# Nanobody design against a Sulfuricurvum acyl carrier protein

Target, acyl carrier protein from Sulfuricurvum sp.: MTKQDLITEIEDILQVDEGSLNEETALASLEDWDSLAFISIIALFDKKLSKKVSLDELKQCQSVGDIIALSGI

Starting nanobody, numbered sequentially along the chain: EVQLVESGGGLVQPGGSLRLSCAASGSSLSNAINAWYRQAPGKGRELVAGITYSGITLYADSVKGRFTISRDNAKNTLYLQMNSLRPEDTAVYYCAFFYLVSRRRPGTVYWGQGTLVTVSS

A model of the two together, with the target as the first chain:
């Protein structure tokens, strides 16, 4: 999975248009940055990256780039 | 076609315990993300606990150490063990089932009808 593939998956989870997010996008500006998004990202990391990320780690993220950093891509 | 039926709610005193069950049909719980949410009177629905495809669990801070989510794949049933209950845990508890959202797969959150938990002396 590439960094761009991860961004595309996050776009789908957050129900935003393809190509609308980048690493600098502020998560607080996104309407669907909520508990369903948190669980979906945890499941994405588990299923696609075989990587465990916690709810607390996601809550501390401020940008899409912070989420990508947690992935280790 | 996924259907979820919650049970196990009731009236309990502070410090008491309850076990909620969610019987699923139409799909296996292990094909999806499963969660418990709750909604107190006059408030929004909030995440209580979740469990992923592979069994990774997560909890809201307010319930950590008191509540345990688990899944019995053979019975296709999701559980929430609630210990050390407090008046602020009073809510309707909902079982949730959903697939990981993607453009190729429609994202739908399936909800049960809920089961009421009242914690009062």
């Amino acid at each position: 999975m590439t960094k761009q593939d991860l961004i595309t998956e996050i776009e789908d989870i957050l129900q935003v248009d393809e190509g609308s997010l980048n690493e600098e996008t502020a998560l607080a500006s996104l309407e669907d940055w909520d508990s369903l998004a948190f669980i979906s990202i945890i499941a994405l990391f588990d299923k696609k990256l075989s990587k465990k990320v916690s709810l607390d780690e996601l809550k501390q993220c401020q940008s899409v780039g912070d989420i990508i950093a947690l992935s280790g891509i | 076609e996924v259907q979820l039926v919650e049970s196990g709610g009731g009236l309990v005193q502070p410090g008491g315990s309850l076990r909620l069950s969610c019987a699923a049909s139409g799909s296996s719980l292990s094909n999806a993300i499963n969660a418990w949410y709750r909604q107190a009177p006059g408030k929004g629905r909030e995440l209580v606990a979740g469990i992923t495809y592979s069994g990774i669990t997560l909890y809201a801070d307010s319930v950590k150490g008191r509540f345990t989510i688990s899944r019995d794949n053979a019975k296709n049933t999701l559980y929430l063990q609630m210990n050390s209950l407090r008046p602020e845990d009073t809510a309707v508890y909902y079982c949730a089932f959903f697939y990981l959202v993607s453009r190729r797969r429609p994202g739908t959150v399936y909800w049960g009808q809920g089961t009421l938990v009242t914690v009062s002396s």

All structures and binding changes here were computed predictions, not measurements.

Candidate 1. Relative to the starting design, the first reference, alanine in place of Leu100 probably bound worse. This CDR3 leucine had rested against target Ser40 and Leu44, whereas alanine made no lasting contact, presumably for lack of reach. Binder Thr52 also lost its hydrogen bond to target Asp46.

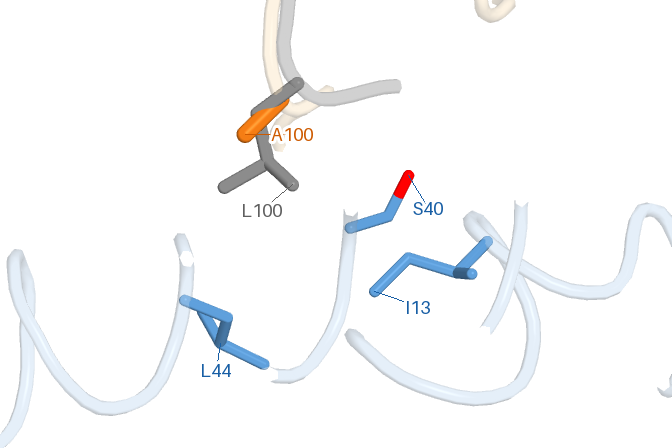
Alanine in place of binder Leu100 near target Ile13, Ser40 and Leu44, with the old side chain gray, the new one orange and target residues blue. Throughout, dashed lines are the polar contacts of just the one model drawn; the text counts only contacts that most of the models share.

Candidate 2. Introduced together, aspartate in place of Asn31 and isoleucine in place of Leu58 produced a predicted gain in binding. Neither residue at CDR1 position 31 engaged the target. In CDR2, Ile58 kept leucine's contacts with target Ile39 and Ile42 and added Leu55, although binder Ile33 left Ile39. Broader hydrophobic contact may have helped, but the swaps were not tested separately. Both entered the reference.

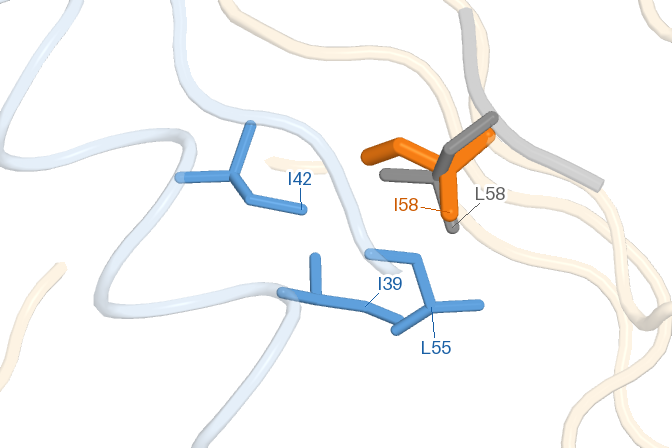
Isoleucine in place of binder Leu58, with target Ile39, Ile42 and Leu55.

Candidate 3. With arginine in place of Phe98, predicted affinity went down sharply. The CDR3 ring had covered target Leu36 and Ile39. Arginine kept Leu36 and hydrogen-bonded to target Ser40 and the Ile13 backbone, but gave up Ile39. The new bonds probably could not repay burying a charge on a hydrophobic surface.

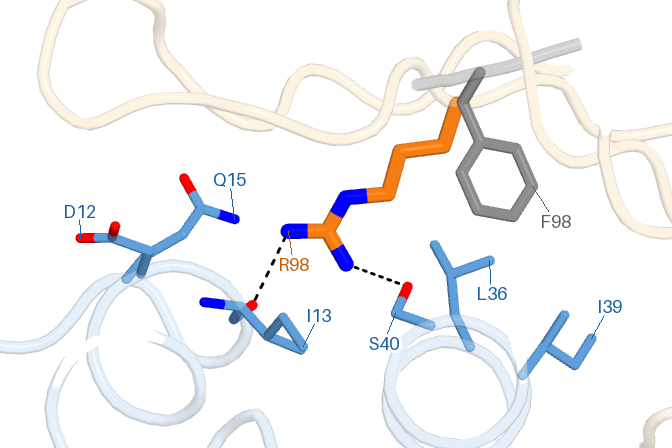
Arginine in place of binder Phe98, with target Ile13, Leu36, Ile39 and Ser40 among the residues shown.

Candidate 4. Engineered into the reference, leucine in place of Ile56 tightened modelled binding and was carried forward. Both isomers lay against target Asp46 and Lys52 from CDR2, so the contacts did not explain the gain. Binder Thr52 lost its hydrogen bond to Asp46, which suggested that this bond was dispensable.

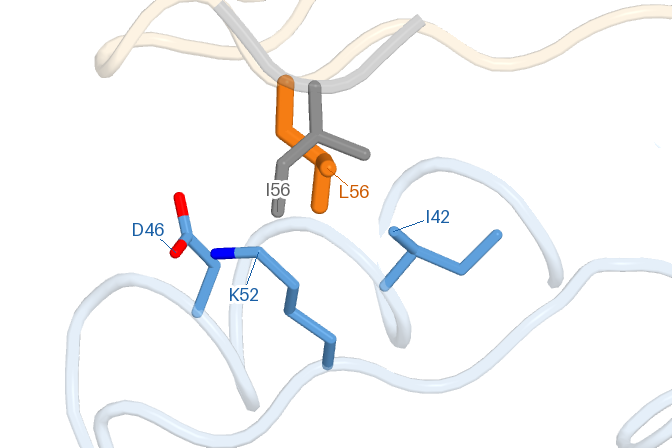
Leucine in place of binder Ile56, with target Ile42, Asp46 and Lys52.

Candidate 5. According to the model, aspartate in place of Ser54 with isoleucine in place of Val101 greatly decreased binding. In CDR2, serine's hydrogen bond to target Asp46 gave way to neighbouring negative charges, which likely repelled. In CDR3, isoleucine lost valine's hold on target Asp12 and Ile13. Either swap could have been responsible, and neither was kept.

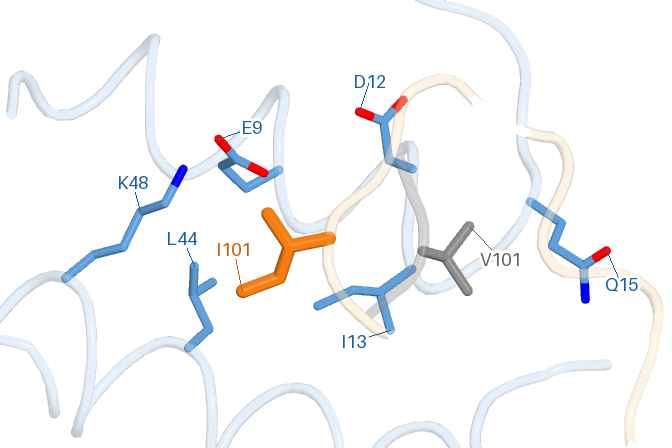
Isoleucine in place of binder Val101, with target Asp12, Ile13 and nearby residues.

Candidate 6. For glutamine in place of Leu100, predicted binding was much lower. The reference leucine sat against target Ile13, Ser40 and Leu44, while glutamine only grazed target Glu9 and Asp12. Together with the alanine result, this suggested that the site needed a side chain both long enough and nonpolar.

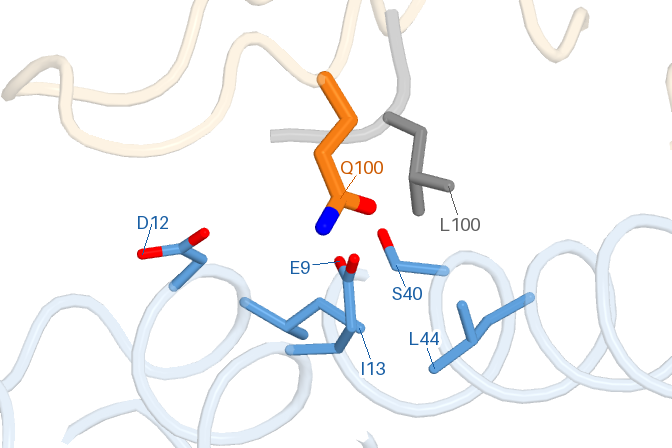
Glutamine in place of binder Leu100, with target Glu9, Asp12, Ile13, Ser40 and Leu44.

Candidate 7. Relative to the reference, phenylalanine in place of Ile33 with aspartate in place of Gly107 probably bound far worse. The CDR1 ring added target Ile39 and Ile42 to isoleucine's contact with Ala43. However, binder Tyr37 lost its hydrogen bond to target Ser35, and binder Thr52 and Leu56 lost their packing on Ala43 and Asp46, respectively. The ring may have crowded its neighbours, though the CDR3 swap, which ended a faint contact with target Gln15, could also have contributed.

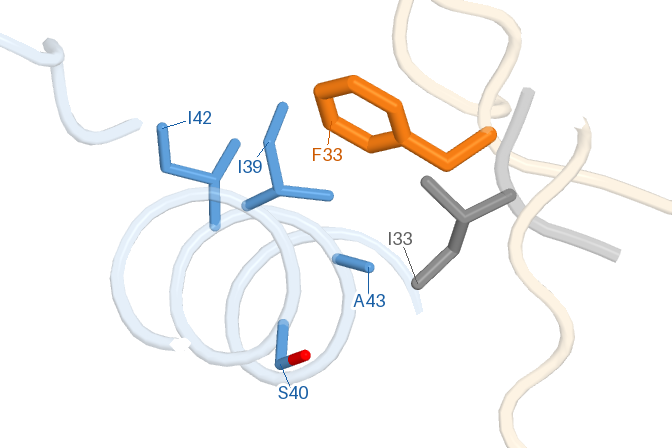
Phenylalanine in place of binder Ile33, with target Ile39, Ser40, Ile42 and Ala43.

Candidate 8. Introduced into the reference, methionine in place of Tyr53 produced a gain in computed binding. The CDR2 tyrosine had touched target Ala43 and Lys47. Methionine kept only Ala43, but binder Ile33 now also reached target Ile39 and Ser40. A slimmer, flexible side chain may have let the loops settle against this helix. Met53 joined the reference.

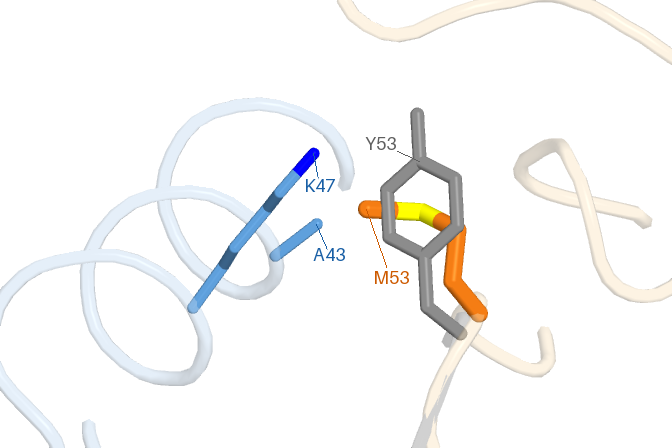
Methionine in place of binder Tyr53, with target Ala43 and Lys47.

Candidate 9. With arginine in place of both Ser54 and Tyr99, predicted affinity went down. Where serine had hydrogen-bonded to target Asp46, Arg54 formed a salt bridge, bonded to that residue's backbone and leaned on target Lys47. Position 99 in CDR3 had no stable target contact before or after. The contacts did not account for the loss, and the pair was dropped.

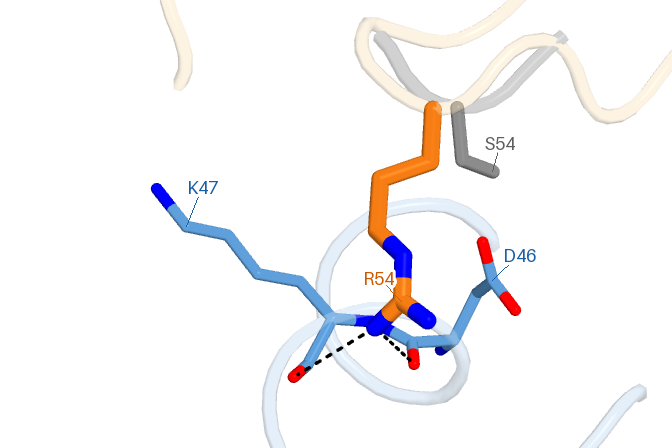
Arginine in place of binder Ser54, with target Asp46 and Lys47.

Candidate 10. Engineered into the reference, isoleucine in place of Phe98 loosened predicted binding. It still met target Leu36 and Ile39, but binder Ile33 lost target Ser40 and binder Leu100 lost target Ile13. Hydrophobicity alone seemed insufficient here, perhaps because the broad ring filled the space better and supported its neighbours.

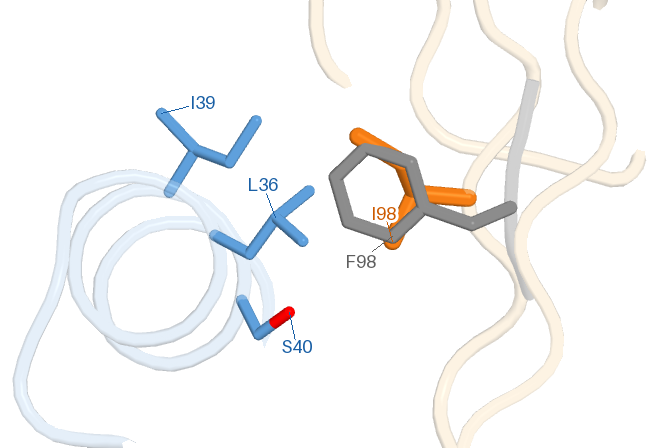
Isoleucine in place of binder Phe98, with target Leu36, Ile39 and Ser40.

Candidate 11. According to the model, arginine in place of Ser54 with glycine in place of Val101 left binding about the same. Arginine again replaced serine's hydrogen bond with a salt bridge to target Asp46 and touched Lys47, while glycine barely reached target Asp12 and Ile13, where valine had packed. A gain may have offset a loss, or both swaps may have been neutral. The reference stood.

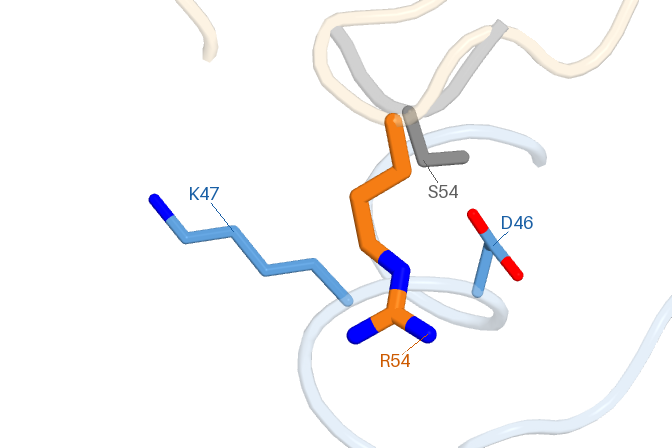
Arginine in place of binder Ser54, beside target Asp46 and Lys47.

Candidate 12. For tyrosine in place of Ile33, computed binding was far lower. Tyrosine retained target Ile39 and Ala43 but lost Ser40. Binder Thr52 and Met53 both came off Ala43, and binder Tyr37 came off target Leu36. This single swap supported the inference that an aromatic ring was too bulky here.

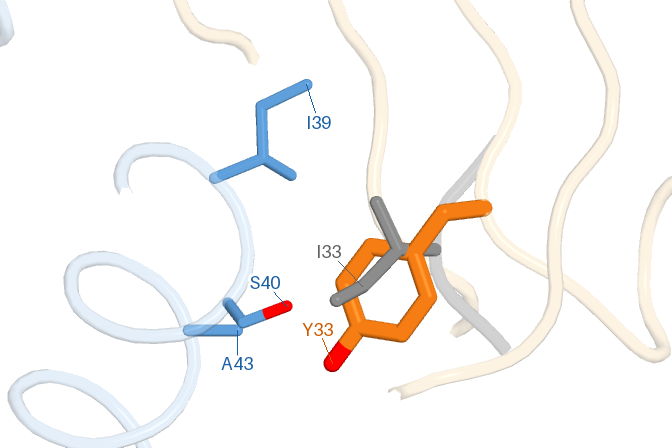
Tyrosine in place of binder Ile33, with target Ile39, Ser40 and Ala43.

Candidate 13. Relative to the reference, tyrosine in place of Ile58 probably bound much worse. It added target Ile39 to the Ile42 and Leu55 that isoleucine contacted in this reference. Elsewhere, binder Ile33, Met53 and Leu100 lost target Ser40, Ala43 and Ile13, respectively. The larger side chain may have shifted the whole binder, outweighing its local gain.

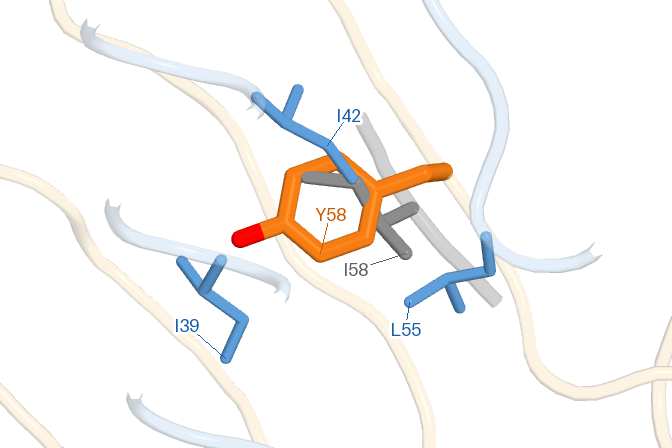
Tyrosine in place of binder Ile58, with target Ile39, Ile42 and Leu55.

Candidate 14. Introduced together, leucine in place of Ile58 and valine in place of Leu100 produced a large predicted loss in binding. Leu58 kept target Ile42 and Leu55 and added Ile39. Valine merely brushed target Ile13, Ser40 and Ala43, and lost Leu44. The shortened side chain was a plausible cause, but reversing the earlier swap at position 58 may also have mattered.

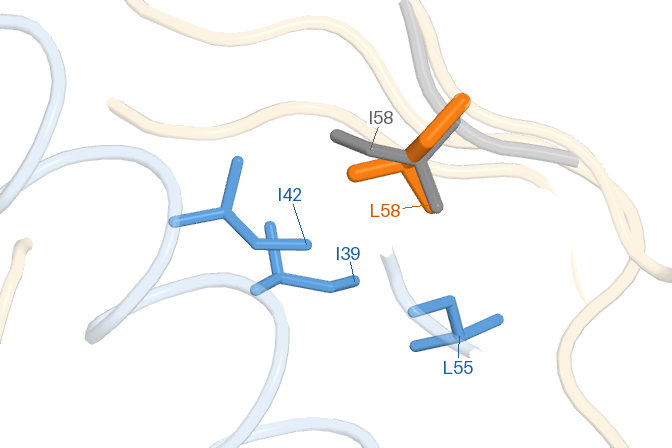
Leucine in place of binder Ile58, with target Ile39, Ile42 and Leu55.

Candidate 15. With alanine in place of Arg103 and aspartate in place of Gly107, modelled affinity went down. The CDR3 arginine, salt-bridged to target Asp12 in the starting design, lay against target Glu18 in this reference. Alanine only skimmed Asp12, and Asp107 lost glycine's light contact with target Gln15. Both swaps made the loop more negative, which probably suited this acidic region poorly.

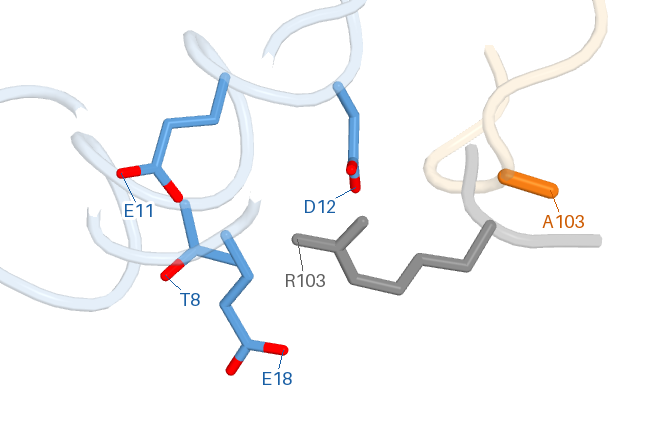
Alanine in place of binder Arg103, with target Thr8, Glu11, Asp12 and Glu18.

Candidate 16. Engineered in alone, glycine in place of Arg103 greatly loosened predicted binding. The contact with target Glu18 vanished, leaving a marginal one with Asp12, and binder Met53 lost target Ala43. As with alanine, a long cationic side chain was removed, and glycine's flexibility may have added to the cost.

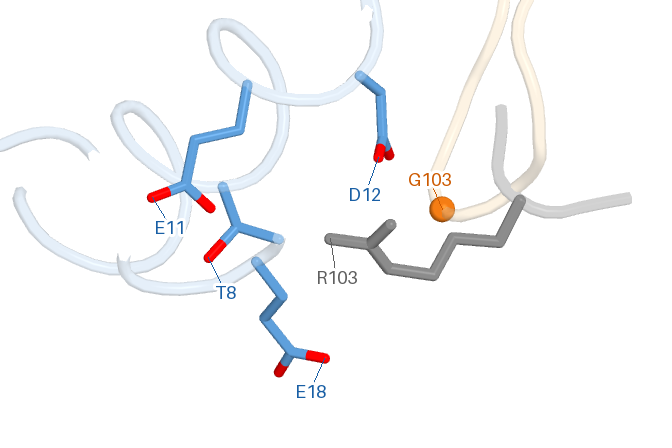
Glycine in place of binder Arg103, with target Thr8, Glu11, Asp12 and Glu18.

Candidate 17. According to the model, glycine in place of Ser102 decreased binding. Serine had only grazed target Asp12, and glycine made no lasting contact. Binder Leu100 also lost target Ile13, and binder Met53 lost target Ala43, so serine may have mattered mainly by steadying CDR3.

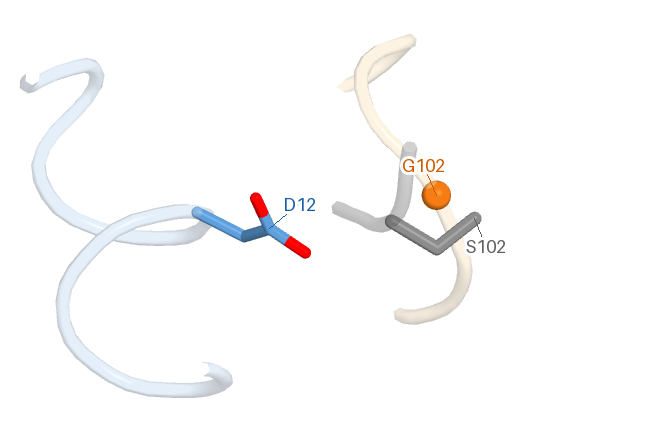
Glycine in place of binder Ser102, with target Asp12.

Candidate 18. For isoleucine in place of Tyr59, predicted binding was essentially steady. Either residue at this CDR2 position made only glancing contact with target Leu55, consistent with a place at the edge of the interface. The swap was not kept.

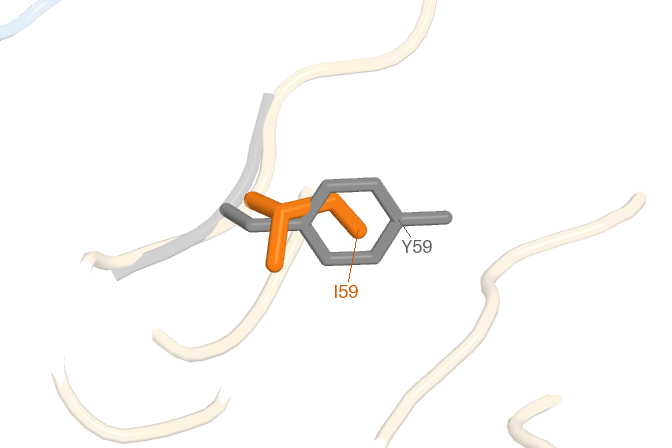
Isoleucine in place of binder Tyr59, with no target residue close enough to be drawn.

The best design was candidate 8, carrying Asp31, Met53, Leu56 and Ile58. It was predicted to bind far better than the start, and its interface was modelled with confidence.

Final nanobody: EVQLVESGGGLVQPGGSLRLSCAASGSSLSDAINAWYRQAPGKGRELVAGITMSGLTIYADSVKGRFTISRDNAKNTLYLQMNSLRPEDTAVYYCAFFYLVSRRRPGTVYWGQGTLVTVSS

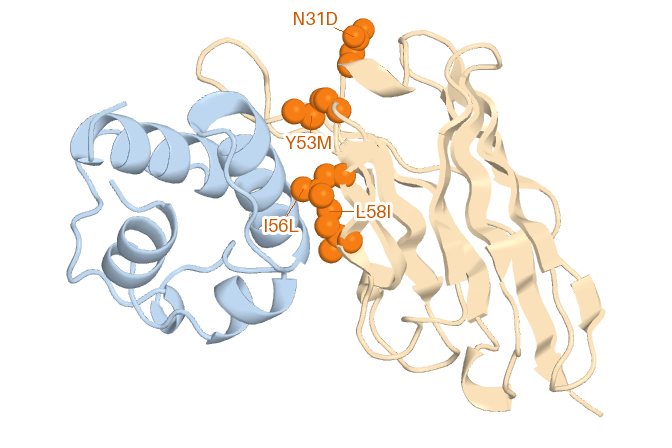
The final complex, with the target pale blue, the binder pale orange and side chains differing from the start as orange spheres.

The predictions favored closely fitted hydrophobic side chains along the target helix from Ser35 to Lys47. On the binder, that meant phenylalanine at 98 over target Leu36 and Ile39, leucine at 100 against Ile13, Ser40 and Leu44, and a compact isoleucine at 33 against Ile39, Ser40 and Ala43. In CDR2 they favored methionine at 53 on target Ala43, leucine at 56 beside Asp46 and Lys52, and isoleucine at 58 on Ile42 and Leu55. The best design also kept binder Tyr37 and Ser54 hydrogen-bonded to target Ser35 and Asp46, respectively, and binder Val101 on target Asp12 and Ile13. Near the target's acidic Asp12 and Glu18, the predictions preferred retaining binder Ser102 and Arg103.

They disfavored aromatic rings at binder positions 33 and 58, smaller or polar replacements at 98 and 100, and glycine at 102 or 103. Aspartate at 54 or 107 also looked unpromising, though each was tested only alongside another swap. Extra contacts at one position did not improve predicted binding when neighbouring residues lost their fit.